The target is the ribosomal processing cysteine protease Prp from Shuttleworthia.

Target sequence: MISVTVTKEKGEFRRLYLLGHAGYADTDDVVCAAVSALVLNTINAIETFTEDHFSIGEDPGQGMIDFQFEDTVSHDSHLLMETMILGIRKIIDSYGETYVSFNTQEV

Starting binder: MSLSEEEREELEEALEELRRVVEEIRERLGGPAGDAAEAIAEAYVERAEEAGGDVEVARFLLENAPRVLRSFLAERSQ

Predicted structure:
């Protein structure tokens, strides 16, 4: 299962944390590939389209991505994050909660 | 939404490419992969439509969706 955790503070995005593998297939796991492509390209779009500051940590072996906004989240980054979340929810709708879990935390 | 002819053409090309990539994924990787690709594409389209008259946001979202999906294909074909 891929665990996706989005952290917000007073409605503002703070952190995106992924850990694990979907376990949909032993090889060519389409669920893992879809989530990874969506998340990594969202981060790339934030870097390219906005001037927002963030840090990122990765461990491909564990399926880990740790993305944290360092300060203000621009309107465009907010839209990109919401689009990514919608995409993850649609992947869950397609494959079921066995492979991807999604959780929002307020701090 | 007020779009220039160039903006409309770009969005239409992005939508066409998006549909083609989803079908390619479904043909090459099967129904489950096609469903994942469609879910991603649908999210981008829905969000672009919700952007209202902000053509820059809509263009960016619709241009990014094919890149996400092709990244998915490229990794699976290795």
């Amino acid at each position: 299962m891929i665990s996706v955790t989005v952290t917000k503070e007073k409605g503002e995005f703070r952190r995106l944390y992924l850990l694990g593998h979907a376990g949909y297939a032993d090889t060519d796991d389409v669920v893992c590939a879809a989530v990874s492509a969506l998340v990594l390209n969202t981060i790339n779009a934030i870097e390219t389209f906005t001037e927002d500051h963030f840090s990122i940590g990765e461990d491909p072996g564990q399926g880990m991505i740790d993305f944290q906004f360092e300060d203000t989240v621009s309107h465009d980054s907010h839209l990109l994050m919401e689009t990514m979340i919608l995409g993850i929810r649609k992947i869950i709708d397609s494959y079921g909660e066995t492979y991807v879990s999604f959780n929002t935390q307020e701090v | 939404m007020s779009l220039s002819e160039e903006e409309r053409e770009e969005l239409e090309e992005a939508l066409e490419e998006l549909r083609r990539v989803v079908e390619e994924i479904r043909e090459r990787l099967g129904g489950p992969a096609g469903d994942a690709a469609e879910a991603i594409a649908e999210a981008y389209v829905e969000r672009a439509e919700e952007a209202g008259g902000d053509v820059e946001v809509a263009r960016f979202l619709l241009e990014n969706a094919p890149r996400v999906l092709r990244s998915f294909l490229a990794e699976r074909s290795q």

All structures and outcomes here are computed rather than measured, so every statement about binding is a prediction.

We begin with A43Q, in helix 2 of the binder, where the alanine packs against target L86 and K90. This variant is predicted to bind far more weakly than the parent, the starting design. No reliable pose emerges, probably because glutamine cannot fit where a methyl group sits snugly against the target helix.

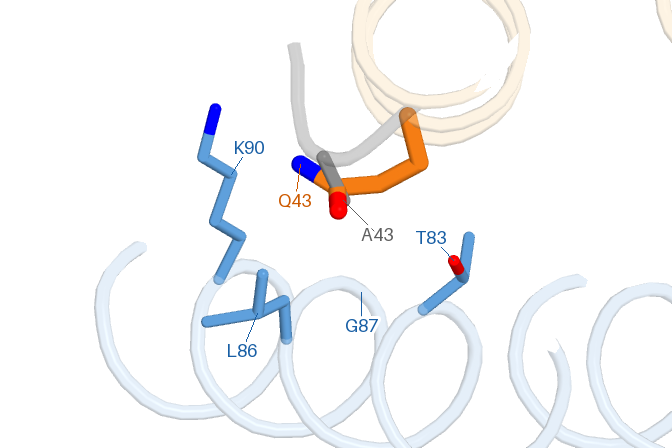
A43Q beside target T83, L86, G87 and K90, with the old side chain gray, the new one orange and target residues blue. Each close-up shows one of several predicted models, with close polar atoms joined by dashes; the discussion ignores those that don't recur across predictions.

The next variant pairs E42P with L61N. Binder E42 forms a salt bridge with target K90, while L61, in helix 3, only grazes target T83. Introducing both sharply lowers the predicted affinity and leaves the pose uncertain. Proline would remove the bridge and strain helix 2, and asparagine might loosen the binder's hydrophobic packing; either could be responsible.

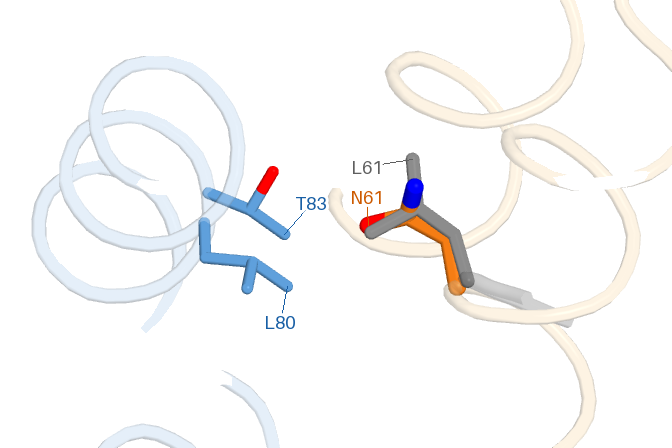
L61N near target L80 and T83, with the variant laid onto the earlier design's pose.

A39D and V68Y touch both interface helices: A39 rests on target K90 and I91, and V68 on target A37, L38 and N41. The pair is predicted to weaken binding greatly, and the binder cannot be placed with confidence. A carboxylate against isoleucine and a large ring in a valine-sized space are both plausible causes.

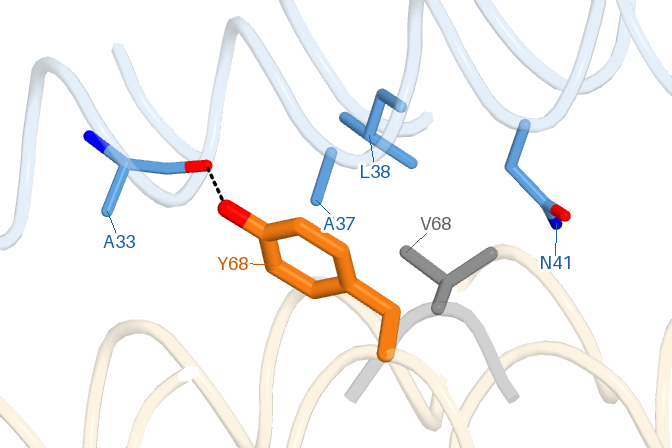
V68Y with target A33, A37, L38 and N41.

Y44Q replaces a helix 2 tyrosine that packs on target T83. The variant shows much poorer predicted binding, with no dependable pose. The ring likely supplies a broad, rigid packing surface that glutamine cannot, and it may also brace the binder's own fold.

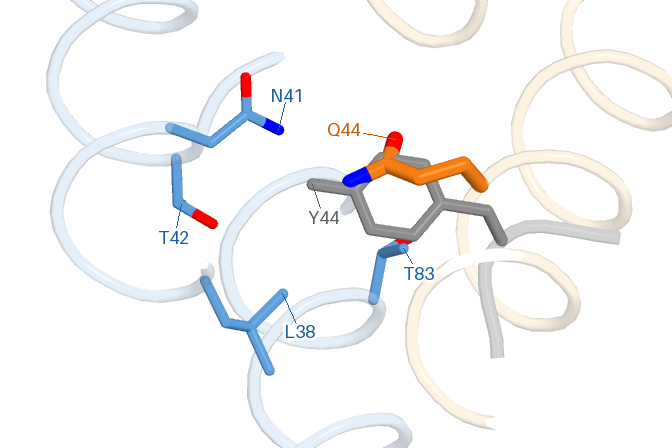
Y44Q with target L38, N41, T42 and T83.

A39L enlarges the alanine lying on target K90 and I91. Relative to the parent, it makes the modelled interaction much stronger, and this variant becomes the new parent. Leucine keeps both contacts and extends to target S94 and Y95, suggesting that alanine leaves space unfilled. The gain comes even though binder P32 loses its backbone hydrogen bond to Y95 and binder R76 stops packing on target A33.

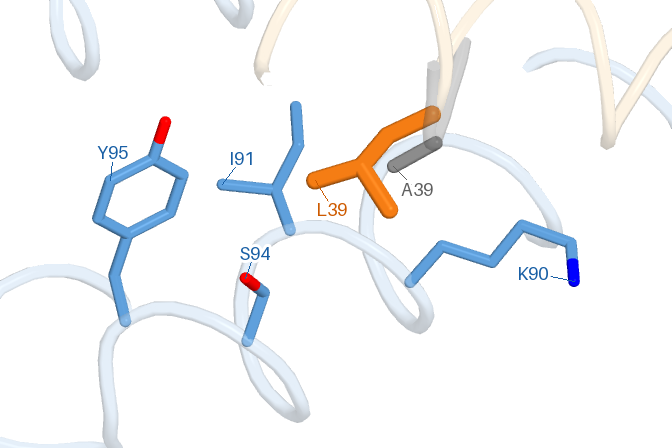
A39L with target K90, I91, S94 and Y95.

N64Q lengthens a helix 3 residue that only brushes target A45 and F49. It is a keeper, predicted to bind far better, and joins A39L in the parent. Glutamine packs on target F49 and L80. Its extra methylene presumably brings that hydrophobic patch within reach, and glutamine also suits a helix better than asparagine does.

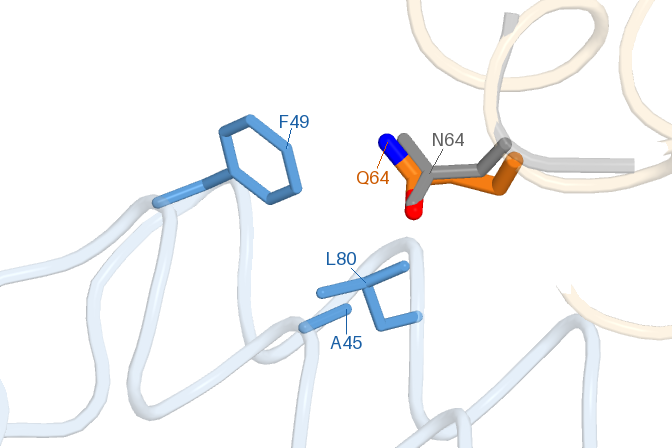
N64Q with target A45, F49 and L80.

E46P removes a helix 2 glutamate that packs on target L86 and pairs with target K90. This binder is expected to bind far more weakly than the parent, and its pose is unresolved. Proline takes away both the charge and a backbone hydrogen bond within the helix, so the loss may reflect distortion as much as the missing salt bridge.

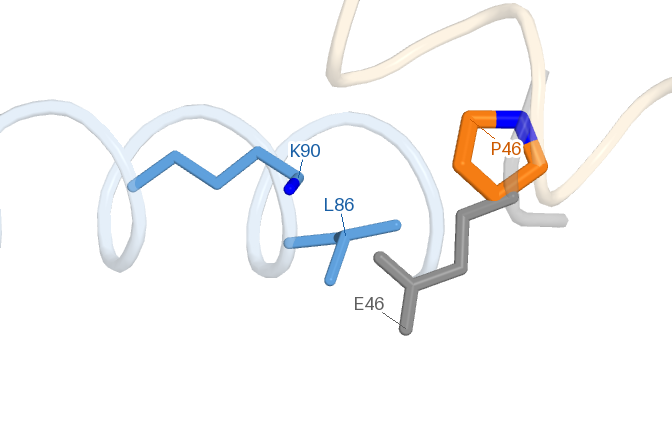
E46P with target L86 and K90.

E42D and F72Q come together; E42 lies against target K90, and F72 covers target A33 and A34. Introducing them lowers the computed affinity steeply, and no convincing pose remains. Glutamine would be a poor cover for two alanines, and aspartate has less reach and helix propensity than glutamate, but their effects cannot be separated.

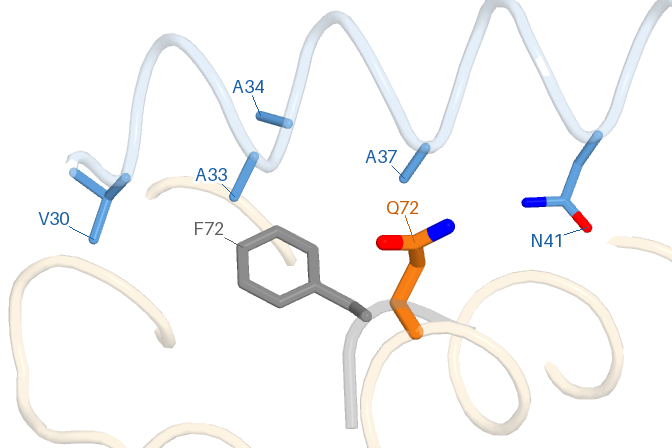
F72Q near target V30, A33, A34, A37 and N41, with the variant laid onto the earlier design's pose.

P32E and V57D add acids at opposite ends of the interface. P32 now scarcely reaches target V30 and Y95, and V57 packs on target L79. The pair is predicted to strengthen binding and is carried forward. E32 hydrogen-bonds to target Y24 and packs on it and V30. D57 keeps the L79 contact and hydrogen-bonds to target H75, though it sits near the like charge of target D76. Binder L61 and R76 also gain contacts, so the benefit could come from either end.

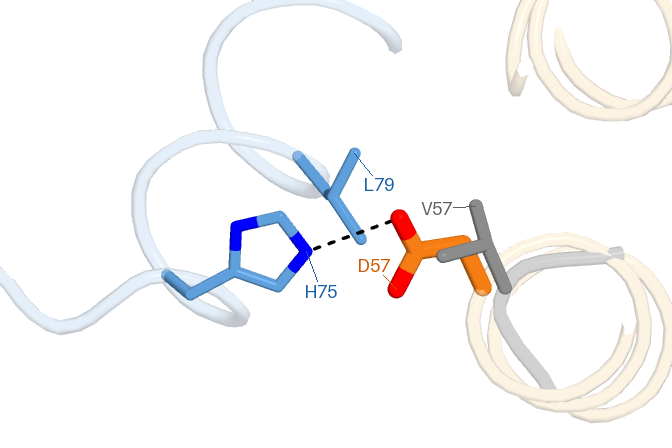
V57D with target H75 and L79.

Next come A36V and R76L. Binder A36 lightly touches target V30, A34 and Y95; binder R76 packs on target D28, V30 and A33 and hydrogen-bonds to the D28 backbone. The variant shows better predicted binding and becomes the parent. V36 packs on V30 and Y95, while L76 keeps the arginine's packing partners without its hydrogen bond. Binder E32 and E75 gain hydrogen bonds to target Y95 and S36, respectively. Closer nonpolar packing around V30 is a likely explanation, though neither substitution can be credited alone.

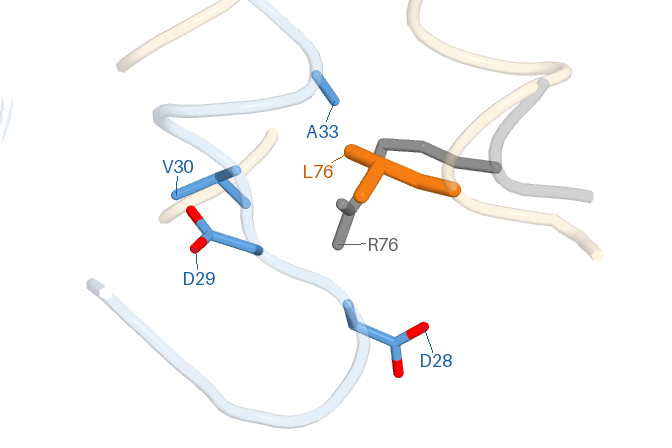
R76L with target D28, D29, V30 and A33.

S71I replaces a helix 3 serine that hydrogen-bonds to target N41. The modelled interaction is neither clearly stronger nor weaker, so the parent stands. Isoleucine packs on target A37 and N41, and binder Q64 and R67 take over hydrogen bonding to N41, while binder I40 and E75 lose some packing. The gains and losses seem to cancel.

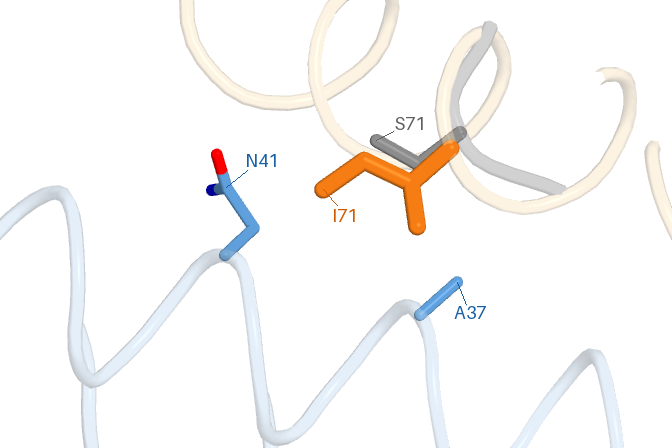
S71I with target A37 and N41.

L39N and E75L shift polarity in opposite directions. In this parent L39 packs only on target K90, while binder E75 touches target A33 and hydrogen-bonds to target S36. The prediction is no real gain or loss, and neither is kept. N39 hydrogen-bonds to target S94, and L75 packs on A33, S36 and A37. Position 39 may therefore need reach more than a strictly hydrophobic side chain, unless L75 masks a cost.

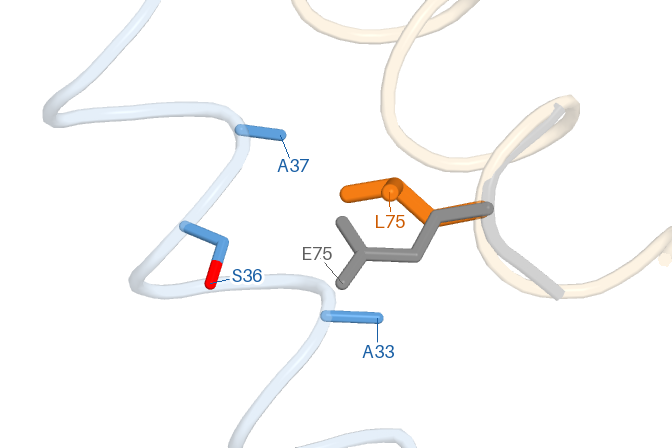
E75L with target A33, S36 and A37.

E32K and R47K both install lysine. E32 hydrogen-bonds to target Y24 and Y95, and R47 lies across target E82, T83 and L86. This binder is predicted to bind about as strongly as the parent, which stays. K32 barely reaches the tyrosines, while K47 forms a salt bridge with E82 and still packs on T83 and L86. Either that bridge compensates, or the E32 hydrogen bonds are worth less than they appear.

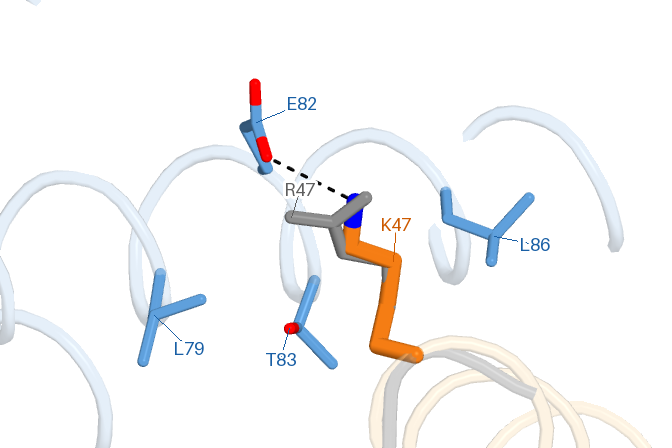
R47K with target L79, E82, T83 and L86.

L39I and E75R revisit the leucine on target K90 and the glutamate on target A33 and S36. Introducing them keeps the predicted affinity about level, and the parent is retained. I39 packs on target K90 and I91, and R75 lies along A33, S36 and A37. Binder E42 loses its salt bridge to K90 as binder E46 regains packing on target L86. Tolerance of a charge reversal suggests that position 75 is fairly exposed.

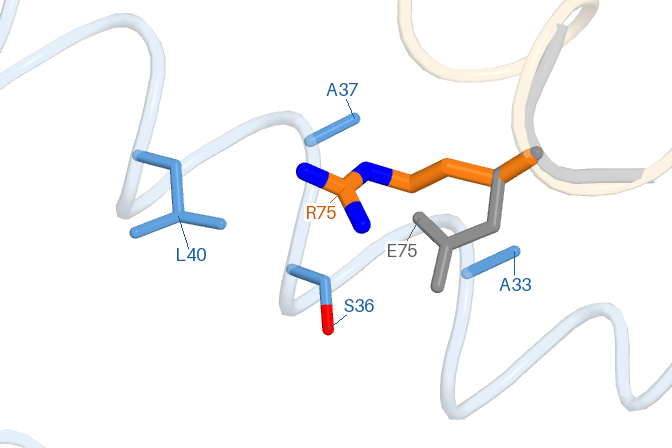
E75R with target A33, S36, A37 and L40.

R67Y and S71T flank target N41, which R67 grazes and S71 hydrogen-bonds to. They are predicted to leave binding essentially unchanged and are not adopted. Tyrosine hardly engages N41, while threonine keeps the hydrogen bond and adds packing on target A37. Binder I40 loses its contact with target L38, perhaps offsetting that addition.

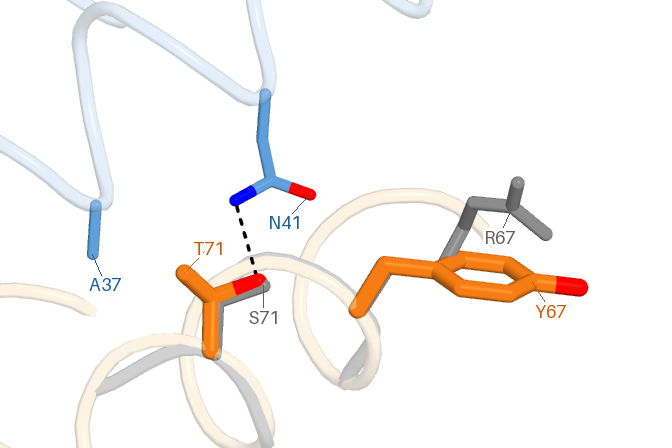
S71T and R67Y with target A37 and N41.

R67Q changes only the arginine that skims target N41. The variant shows about the same predicted binding, so the parent stays. Glutamine makes just as little contact, and this position probably contributes little whether charged, aromatic or polar.

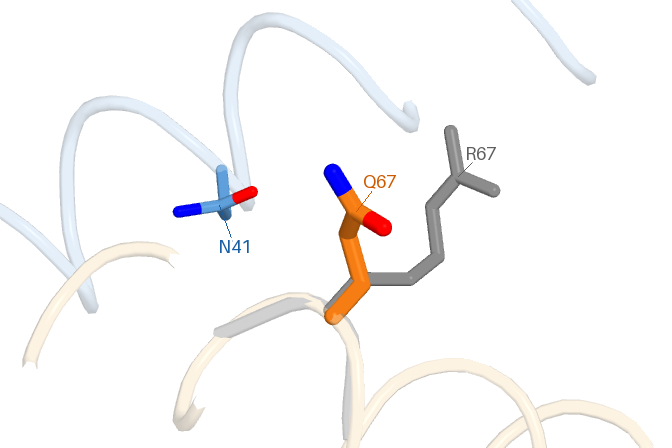
R67Q with target N41.

F60L and L61I alter neighbors in helix 3, where F60 packs on target F49, D76 and L80, and L61 on target L79. Relative to the parent, the computed interaction hardly changes, and the pair is set aside. L60 keeps the same partners, I61 merely brushes target T83, and binder Q64 picks up packing on L80. The patch seems to accept an aliphatic side chain as well as a ring.

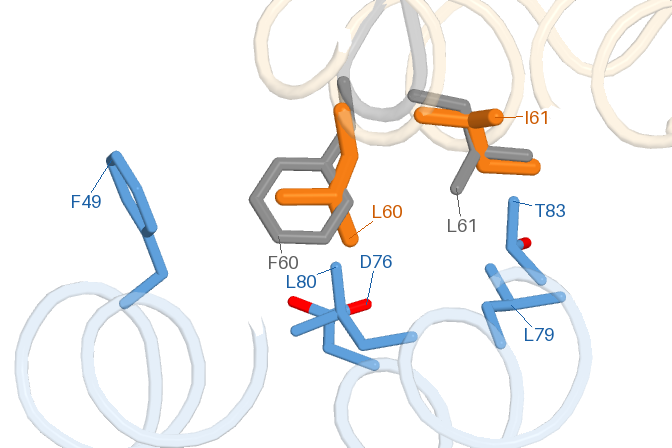
F60L and L61I with target F49, D76, L79, L80 and T83.

E75I removes the glutamate that touches target A33 and hydrogen-bonds to target S36. The prediction is roughly no gain and no loss, leaving the parent in place. Isoleucine packs on target A33 and A37. With no second substitution involved, this suggests that modest packing can stand in for the S36 hydrogen bond.

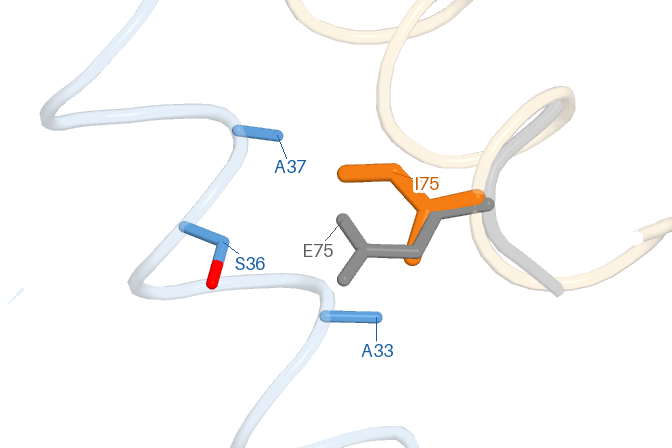
E75I with target A33, S36 and A37.

E42Y and L76G replace the glutamate paired with target K90 and the leucine on target D28, V30 and A33. This binder is predicted to bind more weakly than the parent and is dropped. Y42 still packs on K90 but cannot form the salt bridge, and G76 makes no lasting contact. Elsewhere some packing is gained and some lost, and binder E32 loses its hydrogen bond to target Y95. Either substitution could explain the decline, and glycine may also fray the helix end.

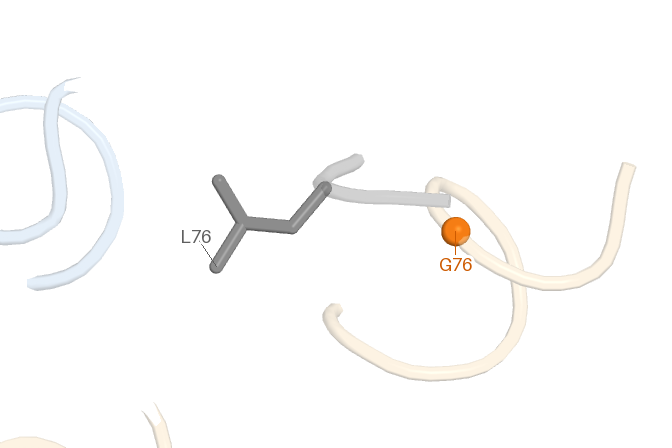
L76G, with the old binder laid onto the new pose and no target residue close enough to be drawn.

The best design overall carries P32E, A36V, A39L, V57D, N64Q and R76L. It is predicted to bind far better than the starting design, with a confidently modelled interface.

Final binder: MSLSEEEREELEEALEELRRVVEEIRERLGGEAGDVAELIAEAYVERAEEAGGDVEDARFLLEQAPRVLRSFLAELSQ

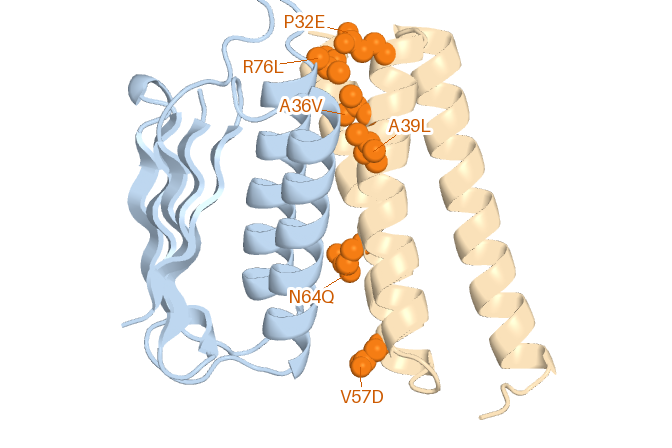
The whole final complex, with the target pale blue, the binder pale orange and side chains that differ from the start as orange spheres.

For this target, the predictions favor two intact helices with closely fitted side chains. On binder helix 2, they favor a small residue at 43 against target L86 and K90, tyrosine at 44 on target T83, and something longer than alanine at 39, with leucine the best supported. The best design also keeps I40 on target A34 and L38, glutamates at 42 and 46 beside target K90, and a basic residue at 47 near target E82.

On helix 3, they favor glutamine over asparagine at 64, although its contacts come and go and are not steady in the final model, and a sizeable hydrophobic residue at 60 for target F49 and L80. Valine at 68 and phenylalanine at 72 appear worth keeping on the target helix spanning A33 to N41. Nonpolar V36 and L76 around target V30, and the acids at 32 and 57, are favored too, though all of this evidence comes from paired substitutions. Binder positions 67, 71 and 75 are permissive.

The predictions argue most directly against glutamine at 43 or 44 and proline within helix 2. With less certainty, they also discourage aspartate at 39, replacing the glutamate at 42, a polar residue at 61 or 72, a bulky ring at 68 and glycine at 76.